A nanobody against a DUF4268 domain protein

The surface that the binder covered had two parts: a strand near the target's N-terminus, with the short loop that follows it, and a helical face near the C-terminus, where hydrophobic side chains lay among polar and charged ones. The target was a DUF4268 domain-containing protein from Peptoniphilus gorbachii, possibly just one domain of it, and the binder was a nanobody of 125 residues. Nothing here was measured: every structure was computed, and every statement about binding was inferred from those structures.

Target sequence: MRSVKVSMTLNKSSKEENKYAFDYLYRNKESIENNLGYKLFCNRLDDKKVSTIDVAIENINSRDKSNWEKIAKFHAEMSDAFYKEFVPRLREFQDK

Starting nanobody: QVQLVESGGGVVQTGDSLMLSCTVSGHTFSTAIFGWFRQTPRKQREFVAAIDGEFSIAIYGNSVKGRFTVSRDNAKNMVYLRMNSLKPEDTAVYFCAVKDNPDDFSTEPGDYDYWGQGTQVTVSS

A model of the two together, with the target as the first chain:
């Protein structure tokens, strides 16, 4: 079974800031999933400076040319959606 | 007026690592998004990575995910692309670009406002 993922990485210089941001987004996981229409795979990565959040299309072969347009569209749409879902929430978090 | 200057390109071997730098001068908003794109002859510019200014949220193209890392240093006005596990298909001219005052991440070159002149990366077999 194959999948294609789009990953968002929290990569500030401070590990602590990355984990605080991750934990805030994680508390909102279900709301974000409802808005995106995709399950989030949230990786806190306690032994690393960064944290990641992914979305995926399952059961898709990226080596099959017939899927390339769909994969490119998914990547573009999710990159845009990540900004629109995560940035306003992180701004709200900073304001508290 | 914003100017972007890429550096750090060169000729390397398959499996090597390389770090590209982008020096940013001029005025940008603190919210600016910086992108890395690459281009081979006869192809459109391919999205590589982007990072936002406020939260250092990074997004990666599928062909480089897990191998490349974009980062920035606001104090030095620098954006970096660390490239690990390089392959011949990574051979390209790499461009730094900025989307000033953005409302989304974009993987489309046409959405970026200012561009550097590019730096060549060549990965030998």
């Amino acid at each position: 079974m194959r999948s294609v993922k789009v990953s968002m990485t929290l990569n500030k210089s401070s590990k602590e800031e990355n984990k605080y941001a991750f934990d805030y987004l994680y508390r909102n996981k279900e709301s974000i999933e409802n808005n995106l229409g995709y399950k989030l795979f949230c990786n806190r990565l306690d032994d690393k400076k960064v944290s990641t959040i992914d979305v995926a299309i399952e059961n898709i072969n990226s080596r099959d040319k017939s899927n390339w347009e769909k994969i490119a569209k998914f990547h573009a749409e999710m990159s845009d959606a990540f900004y629109k879902e995560f940035v306003p929430r992180l701004r709200e978090f900073q304001d508290k | 007026q914003v100017q972007l200057v890429e550096s750090g390109g060169g000729v390397v071997q398959t499996g090597d690592s390389l770090m590209l730098s982008c020096t940013v001068s001029g005025h940008t908003f603190s919210t600016a998004i910086f992108g890395w794109f690459r281009q081979t002859p006869r192809k459109q510019r391919e999205f590589v990575a982007a990072i936002d200014g406020e939260f250092s949220i990074a997004i990666y193209g599928n062909s480089v995910k897990g191998r490349f890392t974009v980062s920035r240093d606001n104090a030095k006005n620098m954006v970096y692309l660390r490239m690990n596990s390089l392959k011949p298909e990574d051979t390209a001219v790499y461009f730094c670009a900025v989307k000033d005052n953005p409302d989304d991440f974009s993987t489309e070159p046409g959405d970026y406002d200012y561009w550097g002149q590019g730096t060549q990366v060549t990965v030998s077999s």

Residues are numbered sequentially along each chain, not by an antibody scheme. At the start, the binder's CDR2 ran beside the target's strand and loop, with Ala58 and Ser56 making backbone hydrogen bonds to target Thr9 and Asn11, and Glu54 forming a salt bridge with target Arg91. The binder's framework reached target Lys5, Asn11 and His75, while CDR1 and CDR3 met the helical face around target Tyr83. Each round altered the working design, meaning the best one so far, and was compared with it.

Round 1. F105S replaced a CDR3 phenylalanine that lay against target Ser79 and Tyr83. With serine present, the binder's hold on the target was predicted to loosen greatly. The variant could not be placed reliably, so its contacts were unknown. Serine is small and polar, and it probably left bare the surface that the ring had covered.

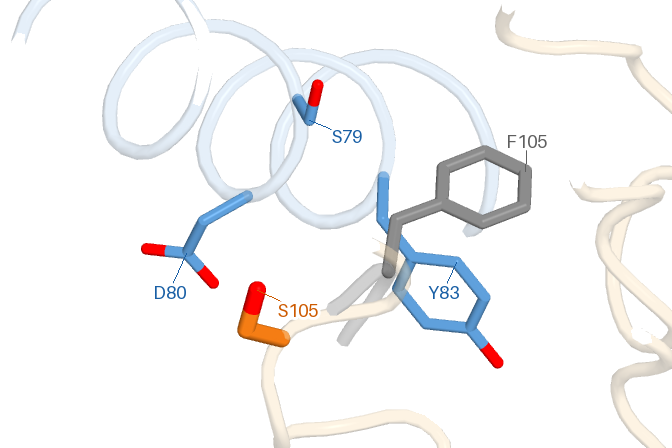
F105S, laid onto the earlier design's pose near target Ser79, Asp80 and Tyr83, with the old side chain in gray, the new one in orange and target residues in blue. In every panel, a dashed line is a polar contact in that particular model; a bond that most other predictions lack is treated as absent in the text.

Round 2. F105Y added a hydroxyl to the same ring beside target Ser79 and Tyr83. When it was introduced, predicted binding declined sharply, and no dependable pose emerged. Keeping an aromatic ring was not enough. The site may have lacked room for the hydroxyl, or a partner to make up for the water it would shed on burial.

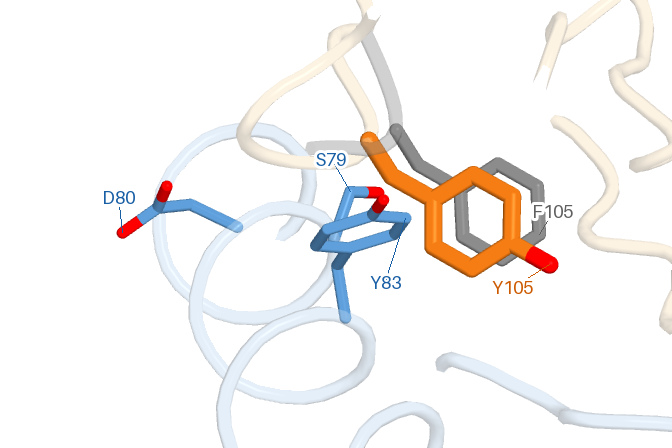
F105Y beside target Ser79, Asp80 and Tyr83.

Round 3. T107Q changed a CDR3 threonine that only grazed target His75, Ala76 and Ser79. Predicted binding after this replacement was weaker, and the binder's position became uncertain. Glutamine is longer and more flexible than threonine, and its polar amide may have been a poor match for the small, nonpolar side chain of Ala76.

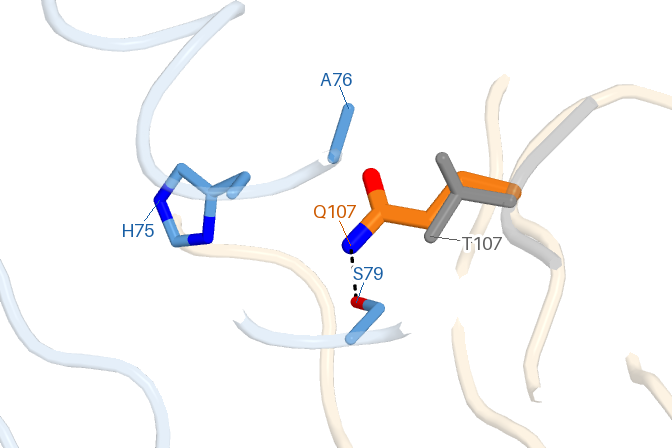
T107Q beside target His75, Ala76 and Ser79.

Round 4. T31S+T107V altered the binder's Thr31, in CDR1 and lightly touching target Arg91, together with Thr107 at the edge of target His75, Ala76 and Ser79. With both present, the modelled hold tightened, and this became the working design. Ser31 still only brushed Arg91, but Val107 now packed against Ala76, and the backbone of the binder's Pro102 gained a hydrogen bond to target Tyr83. Valine has threonine's shape with a methyl in place of the hydroxyl, which plausibly suited an alanine neighbour. Because the replacements came together, neither could take sole credit.

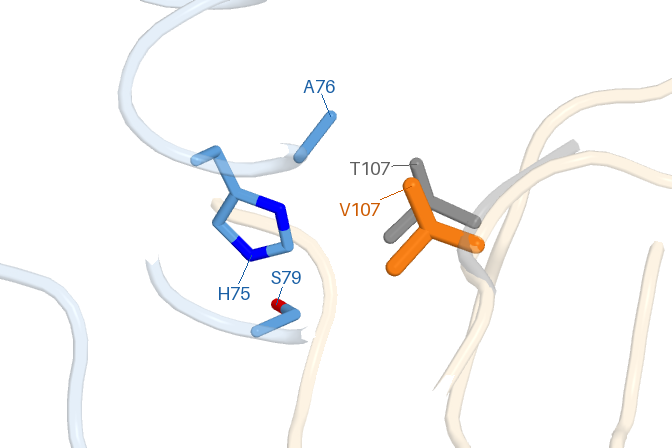
T107V beside target His75, Ala76 and Ser79.

Round 5. D104Y replaced a CDR3 aspartate that sat close to the like charge of target Asp80. When it entered the working design, computed binding declined. Tyr104 did pack on target Asp80 and Tyr83, and the binder gained contacts from Ile59 to target Met8 and from Asn62 to target Val4 and Lys5. However, hydrogen bonds from the binder's Glu54 to target Lys12 and from its Tyr60 to target His75 disappeared. In this setting the ring may have shifted the binder enough to outweigh any relief of charge repulsion.

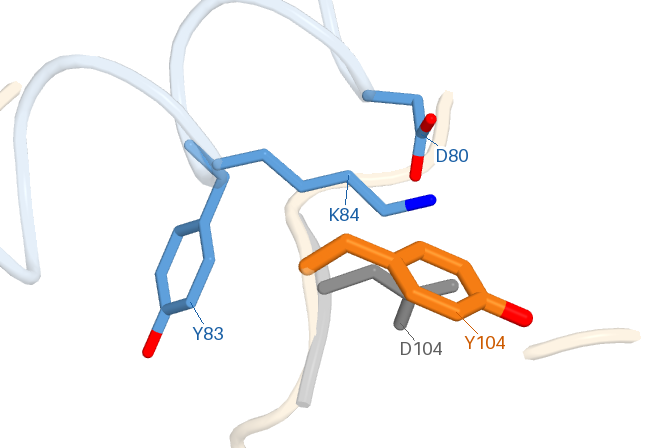
D104Y beside target Asp80, Tyr83 and Lys84.

Round 6. D103G removed a CDR3 side chain that made only glancing contact with target Tyr83 and Lys84. Binding afterward was predicted to be much weaker, with no trustworthy pose. Such light contact did not explain so large a loss. Glycine may have made the loop too flexible, or the aspartate's charge may have been useful near Lys84.

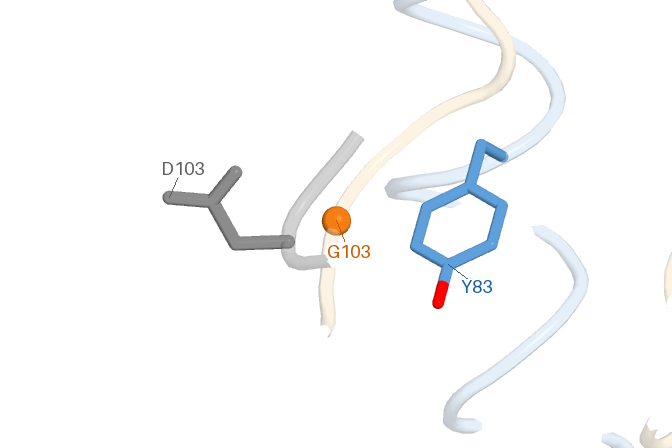
D103G, laid onto the earlier design's pose near target Tyr83.

Round 7. F105I put a branched aliphatic side chain in place of the ring resting on target Ser79 and Tyr83. With isoleucine there, the hold was expected to loosen. Ile105 still packed on both residues, and target Tyr83 gained packing from the binder's Asp52 and Ile57, along with a hydrogen bond from Asp52. A hydrophobic substitute could thus preserve a pose, but it probably fitted less well than the flat ring. Extra contacts did not ensure a better prediction.

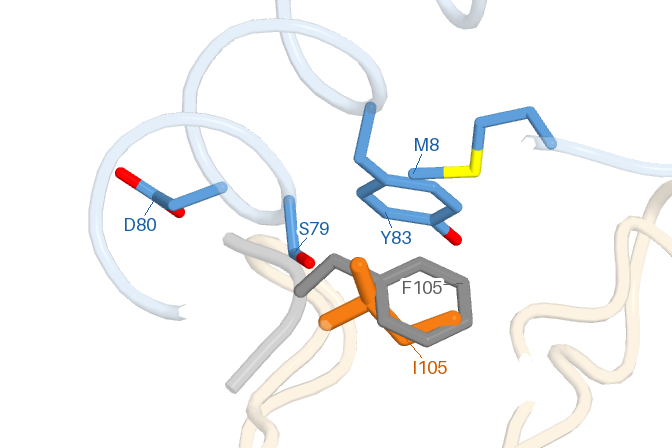
F105I among target Met8, Ser79, Asp80 and Tyr83.

Round 8. D104Y+E108A removed two acidic side chains from CDR3: Asp104, near target Asp80, and Glu108, which had no lasting contact with the target. When the pair was introduced, predicted binding declined. Tyr104 lay against Asp80, Ala108 stayed clear of the target, and the hydrogen bond from the binder's Glu54 to target Lys12 was lost again. The result resembled round 5, suggesting that removing the second charge did little to offset the tyrosine.

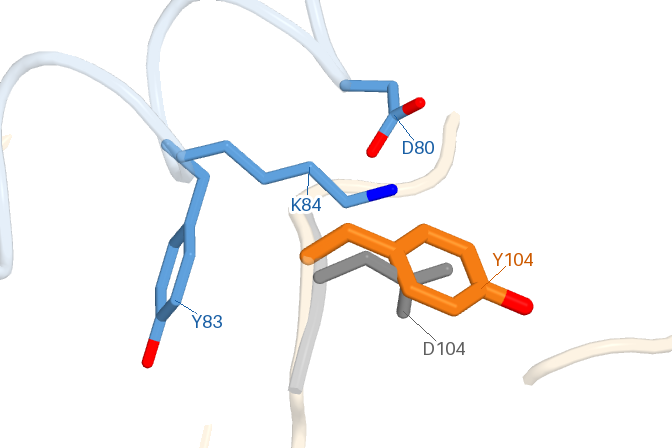
D104Y beside target Asp80, Tyr83 and Lys84.

Round 9. F105P exchanged the phenylalanine on target Ser79 and Tyr83 for proline. Computed binding after the exchange was far weaker, and the complex had no reliable arrangement. Proline has little reach, lacks a backbone NH and restricts the chain's angles, so it may have disturbed both the packing and the shape of CDR3.

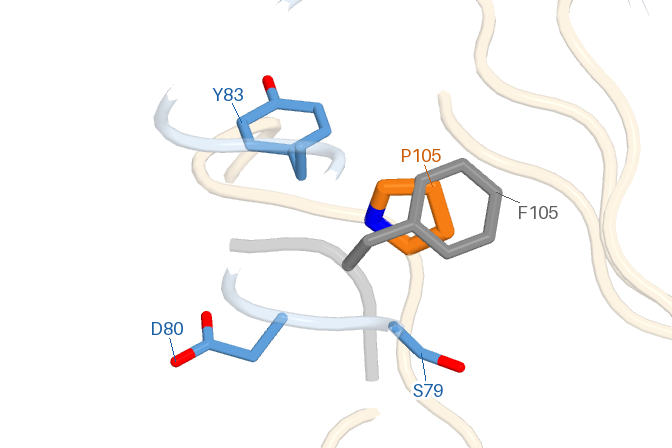
F105P, laid onto the earlier design's pose near target Ser79, Asp80 and Tyr83.

Round 10. F55L+I57M changed two hydrophobic residues of CDR2. Phe55 had rested on target Val87, Leu90, Arg91 and Gln94, and Ile57 on target Met8 and Leu90. With both replacements present, the predicted hold loosened greatly, and the binder could not be confidently positioned. Leucine offers less surface than phenylalanine, and methionine is more flexible than isoleucine. This patch probably depended on shape as well as hydrophobicity, though the blame could not be divided.

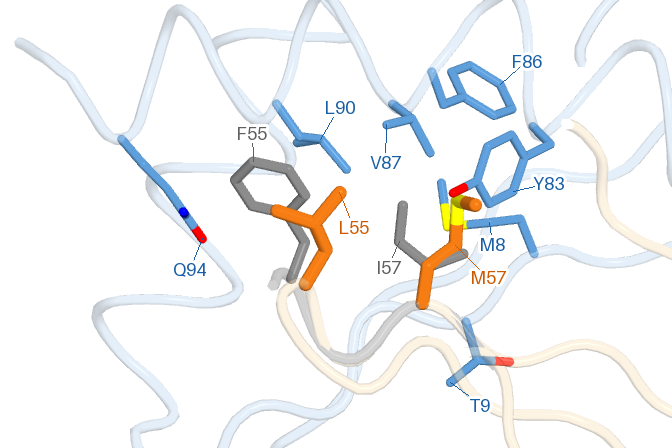
F55L+I57M among target residues including Met8, Val87, Leu90 and Gln94.

Round 11. F105W enlarged the aromatic side chain that met target Ser79 and Tyr83. When tryptophan was introduced, modelled binding fell steeply and left no credible pose. Taken with the tyrosine result, this suggested a snug space that could accept a phenyl ring but nothing larger or more polar.

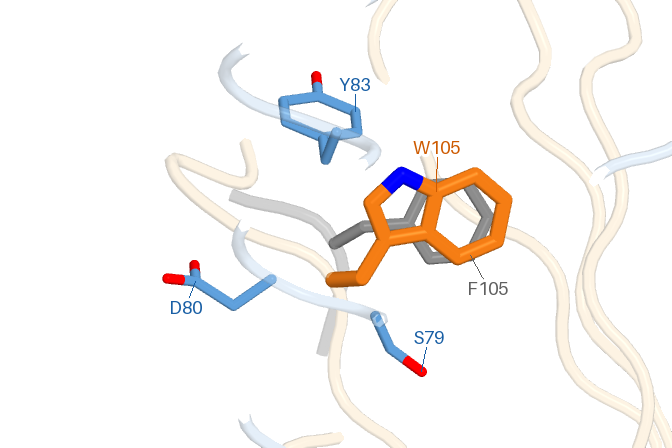
F105W beside target Ser79, Asp80 and Tyr83.

Round 12. S31T+D104Y restored the binder's original threonine where Ser31 brushed target Arg91, and replaced the aspartate near target Asp80. Predicted binding after the pair was much weaker, and the pose was unresolved. The loss exceeded that from D104Y alone in round 5, which suggested that serine was preferable at position 31, at least alongside Tyr104. Its faint contact with Arg91 did not show why.

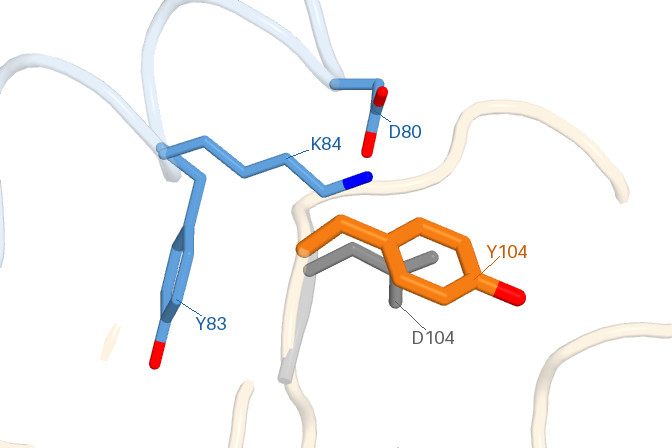
D104Y beside target Asp80, Tyr83 and Lys84.

Round 13. D104Y+F105Y placed adjacent tyrosines in CDR3, where Asp104 had approached target Asp80 and Phe105 had covered target Ser79 and Tyr83. With these present, the hold was expected to loosen severely. No placement was convincing enough to read contacts from. F105Y alone had fared similarly in the starting design, so it may have accounted for much of the loss.

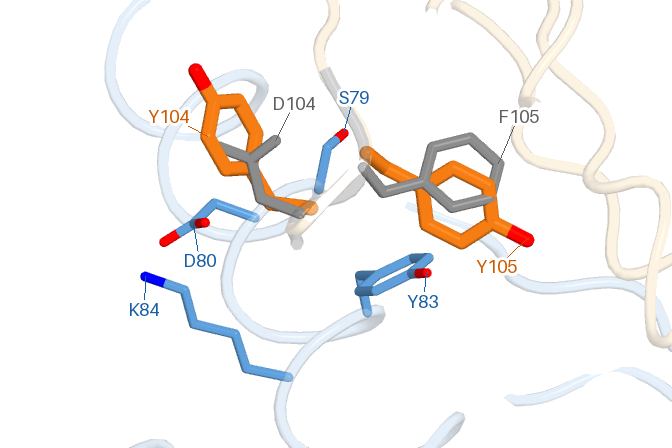
D104Y+F105Y beside target Ser79, Asp80, Tyr83 and Lys84.

Round 14. P102I replaced the CDR3 proline whose backbone was hydrogen-bonded to target Tyr83. When it was introduced, predicted binding improved, and the variant became the working design. Ile102 kept that bond, the binder's Asp52 now packed on Tyr83, and the backbone of its Phe105 gained a hydrogen bond to target Asp80. The binder's Asp104 was left only skimming target Asp80, Tyr83 and Lys84. Since the gains lay away from the new side chain, releasing proline's constraint probably let the loop settle better against the helix.

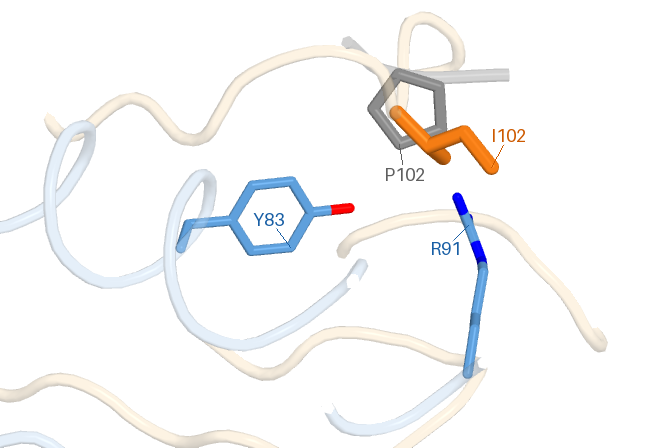
P102I near target Tyr83 and Arg91.

Round 15. D103Y+D104Q replaced neighbouring CDR3 aspartates, both in light contact with target Tyr83 and Lys84, and Asp104 also with target Asp80. Binding afterward was computed to be far weaker, with no settled pose. Both variants that lost Asp103 had now fared badly, consistent with a role in loop shape or in attracting Lys84. Here, though, the glutamine could also have contributed.

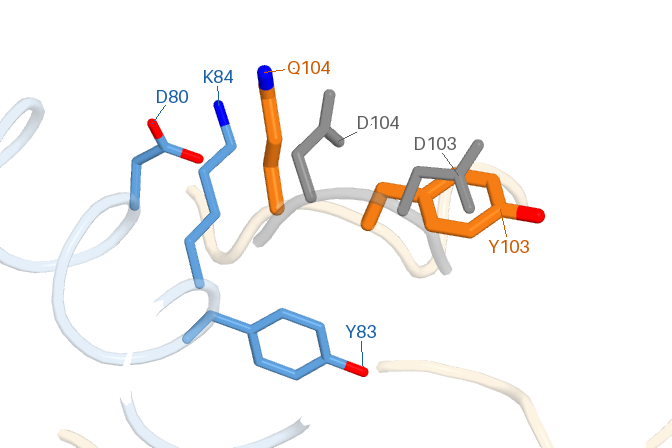
D103Y+D104Q beside target Asp80, Tyr83 and Lys84.

Round 16. I33S+I57W changed the binder's Ile33, in CDR1 against target Tyr83, and its Ile57, against target Met8 and Leu90. With both present, the modelled hold loosened drastically, and the binder's location was uncertain. Serine may have withdrawn hydrophobic support from Tyr83, while tryptophan may have crowded the junction of strand and helix. Neither replacement was tested alone.

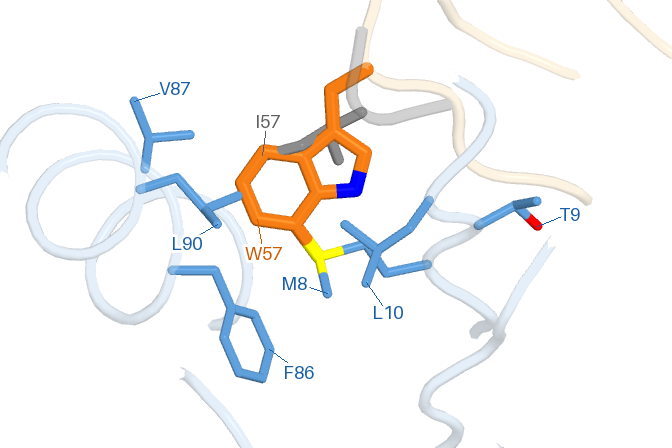
I57W among target residues including Met8, Phe86, Val87 and Leu90.

Round 17. D104Y was applied to the design carrying Ile102, in which Asp104 just skimmed target Asp80, Tyr83 and Lys84. When it was introduced, predicted binding improved, and this became the working design. Tyr104 touched the same residues just as lightly, and the binder's Glu54 lost its packing on target Arg91 while keeping the salt bridge. These contacts did not explain the gain. The only difference from round 5 was Ile102, so the altered loop may have accommodated tyrosine without disturbing hydrogen bonds elsewhere, allowing the loss of a negative charge near Asp80 to pay off.

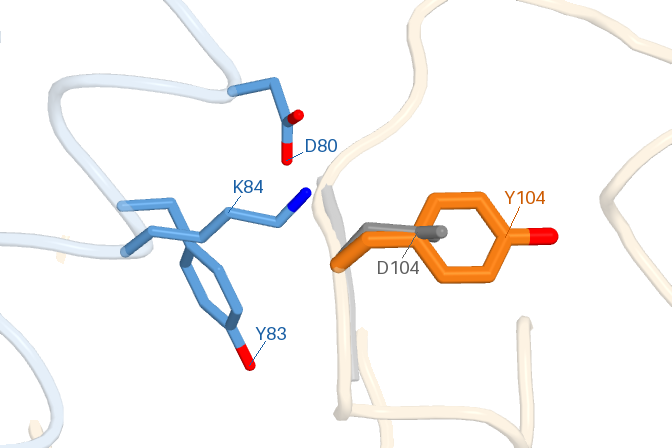
D104Y beside target Asp80, Tyr83 and Lys84.

Round 18. I102P+F105L restored proline where the binder's backbone bonded to target Tyr83, and replaced Phe105, which packed on target Ser79 and Tyr83 and bonded through its backbone to target Asp80. Predicted binding after the pair was much weaker, and no pose could be trusted. Either change could have hurt, since Tyr104 had fared poorly alongside Pro102 and no substitute had matched Phe105.

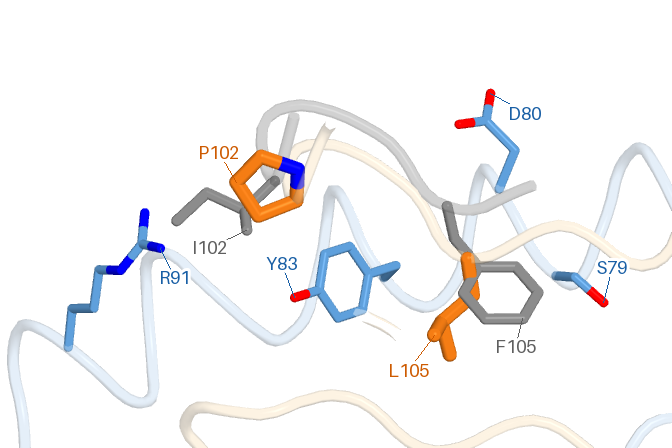
I102P+F105L near target Ser79, Asp80, Tyr83 and Arg91.

Round 19. Y104F removed the hydroxyl from the binder's tyrosine at the fringe of target Asp80, Tyr83 and Lys84. With phenylalanine present, the hold was predicted to loosen greatly. The new ring grazed the same residues, so the contacts did not account for the drop. A polar tip may have suited this charged, probably partly exposed spot better than a bare ring.

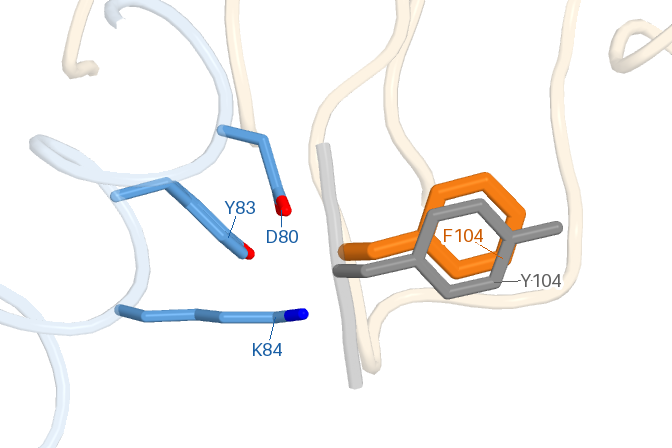
Y104F beside target Asp80, Tyr83 and Lys84.

The best design overall came from round 17 and carried T31S+P102I+D104Y+T107V. Its interface was modelled with confidence, and it was predicted to bind far better than the starting nanobody.

Final nanobody: QVQLVESGGGVVQTGDSLMLSCTVSGHTFSSAIFGWFRQTPRKQREFVAAIDGEFSIAIYGNSVKGRFTVSRDNAKNMVYLRMNSLKPEDTAVYFCAVKDNIDYFSVEPGDYDYWGQGTQVTVSS

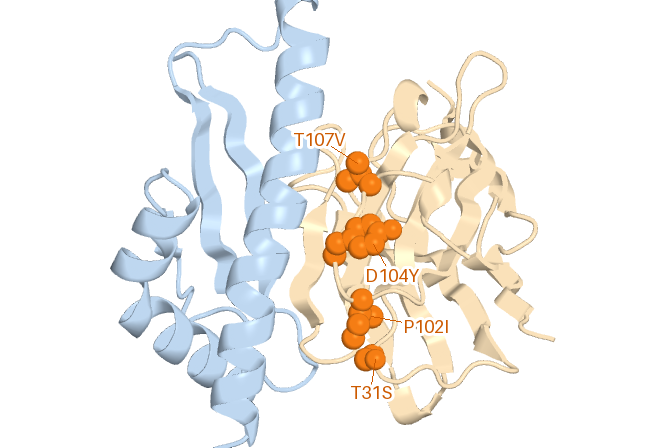
The whole final complex, with the target in pale blue, the binder in pale orange and side chains that differ from the start as orange spheres.

Along the target's strand and loop, the favored designs kept backbone pairing from the binder's Ser56 and Ala58 to target Asn11 and Thr9. They also kept binder Glu54 against target Lys12 and Arg91, and framework contacts with target Lys5, Asn11 and His75, although none of these binder residues was varied. The predictions favored retaining the binder's hydrophobic side chains nearby: Phe55 on target Val87, Leu90, Arg91 and Gln94, Ile57 on target Met8, and Ile33 on target Tyr83. The evidence for those came only from paired replacements.

On the helical face, the clearest predicted preference was for phenylalanine at binder position 105, against target Ser79 and Tyr83. The predictions also favored isoleucine over proline at 102, aspartate at 103 and, as a pair, serine at 31 with a small hydrophobic valine at 107 against target Ala76. Tyrosine was favored at 104, beside target Asp80, but only once Ile102 was in place. They argued against smaller, larger or more polar side chains at 105, glycine at 103, phenylalanine at 104 and glutamine at 107.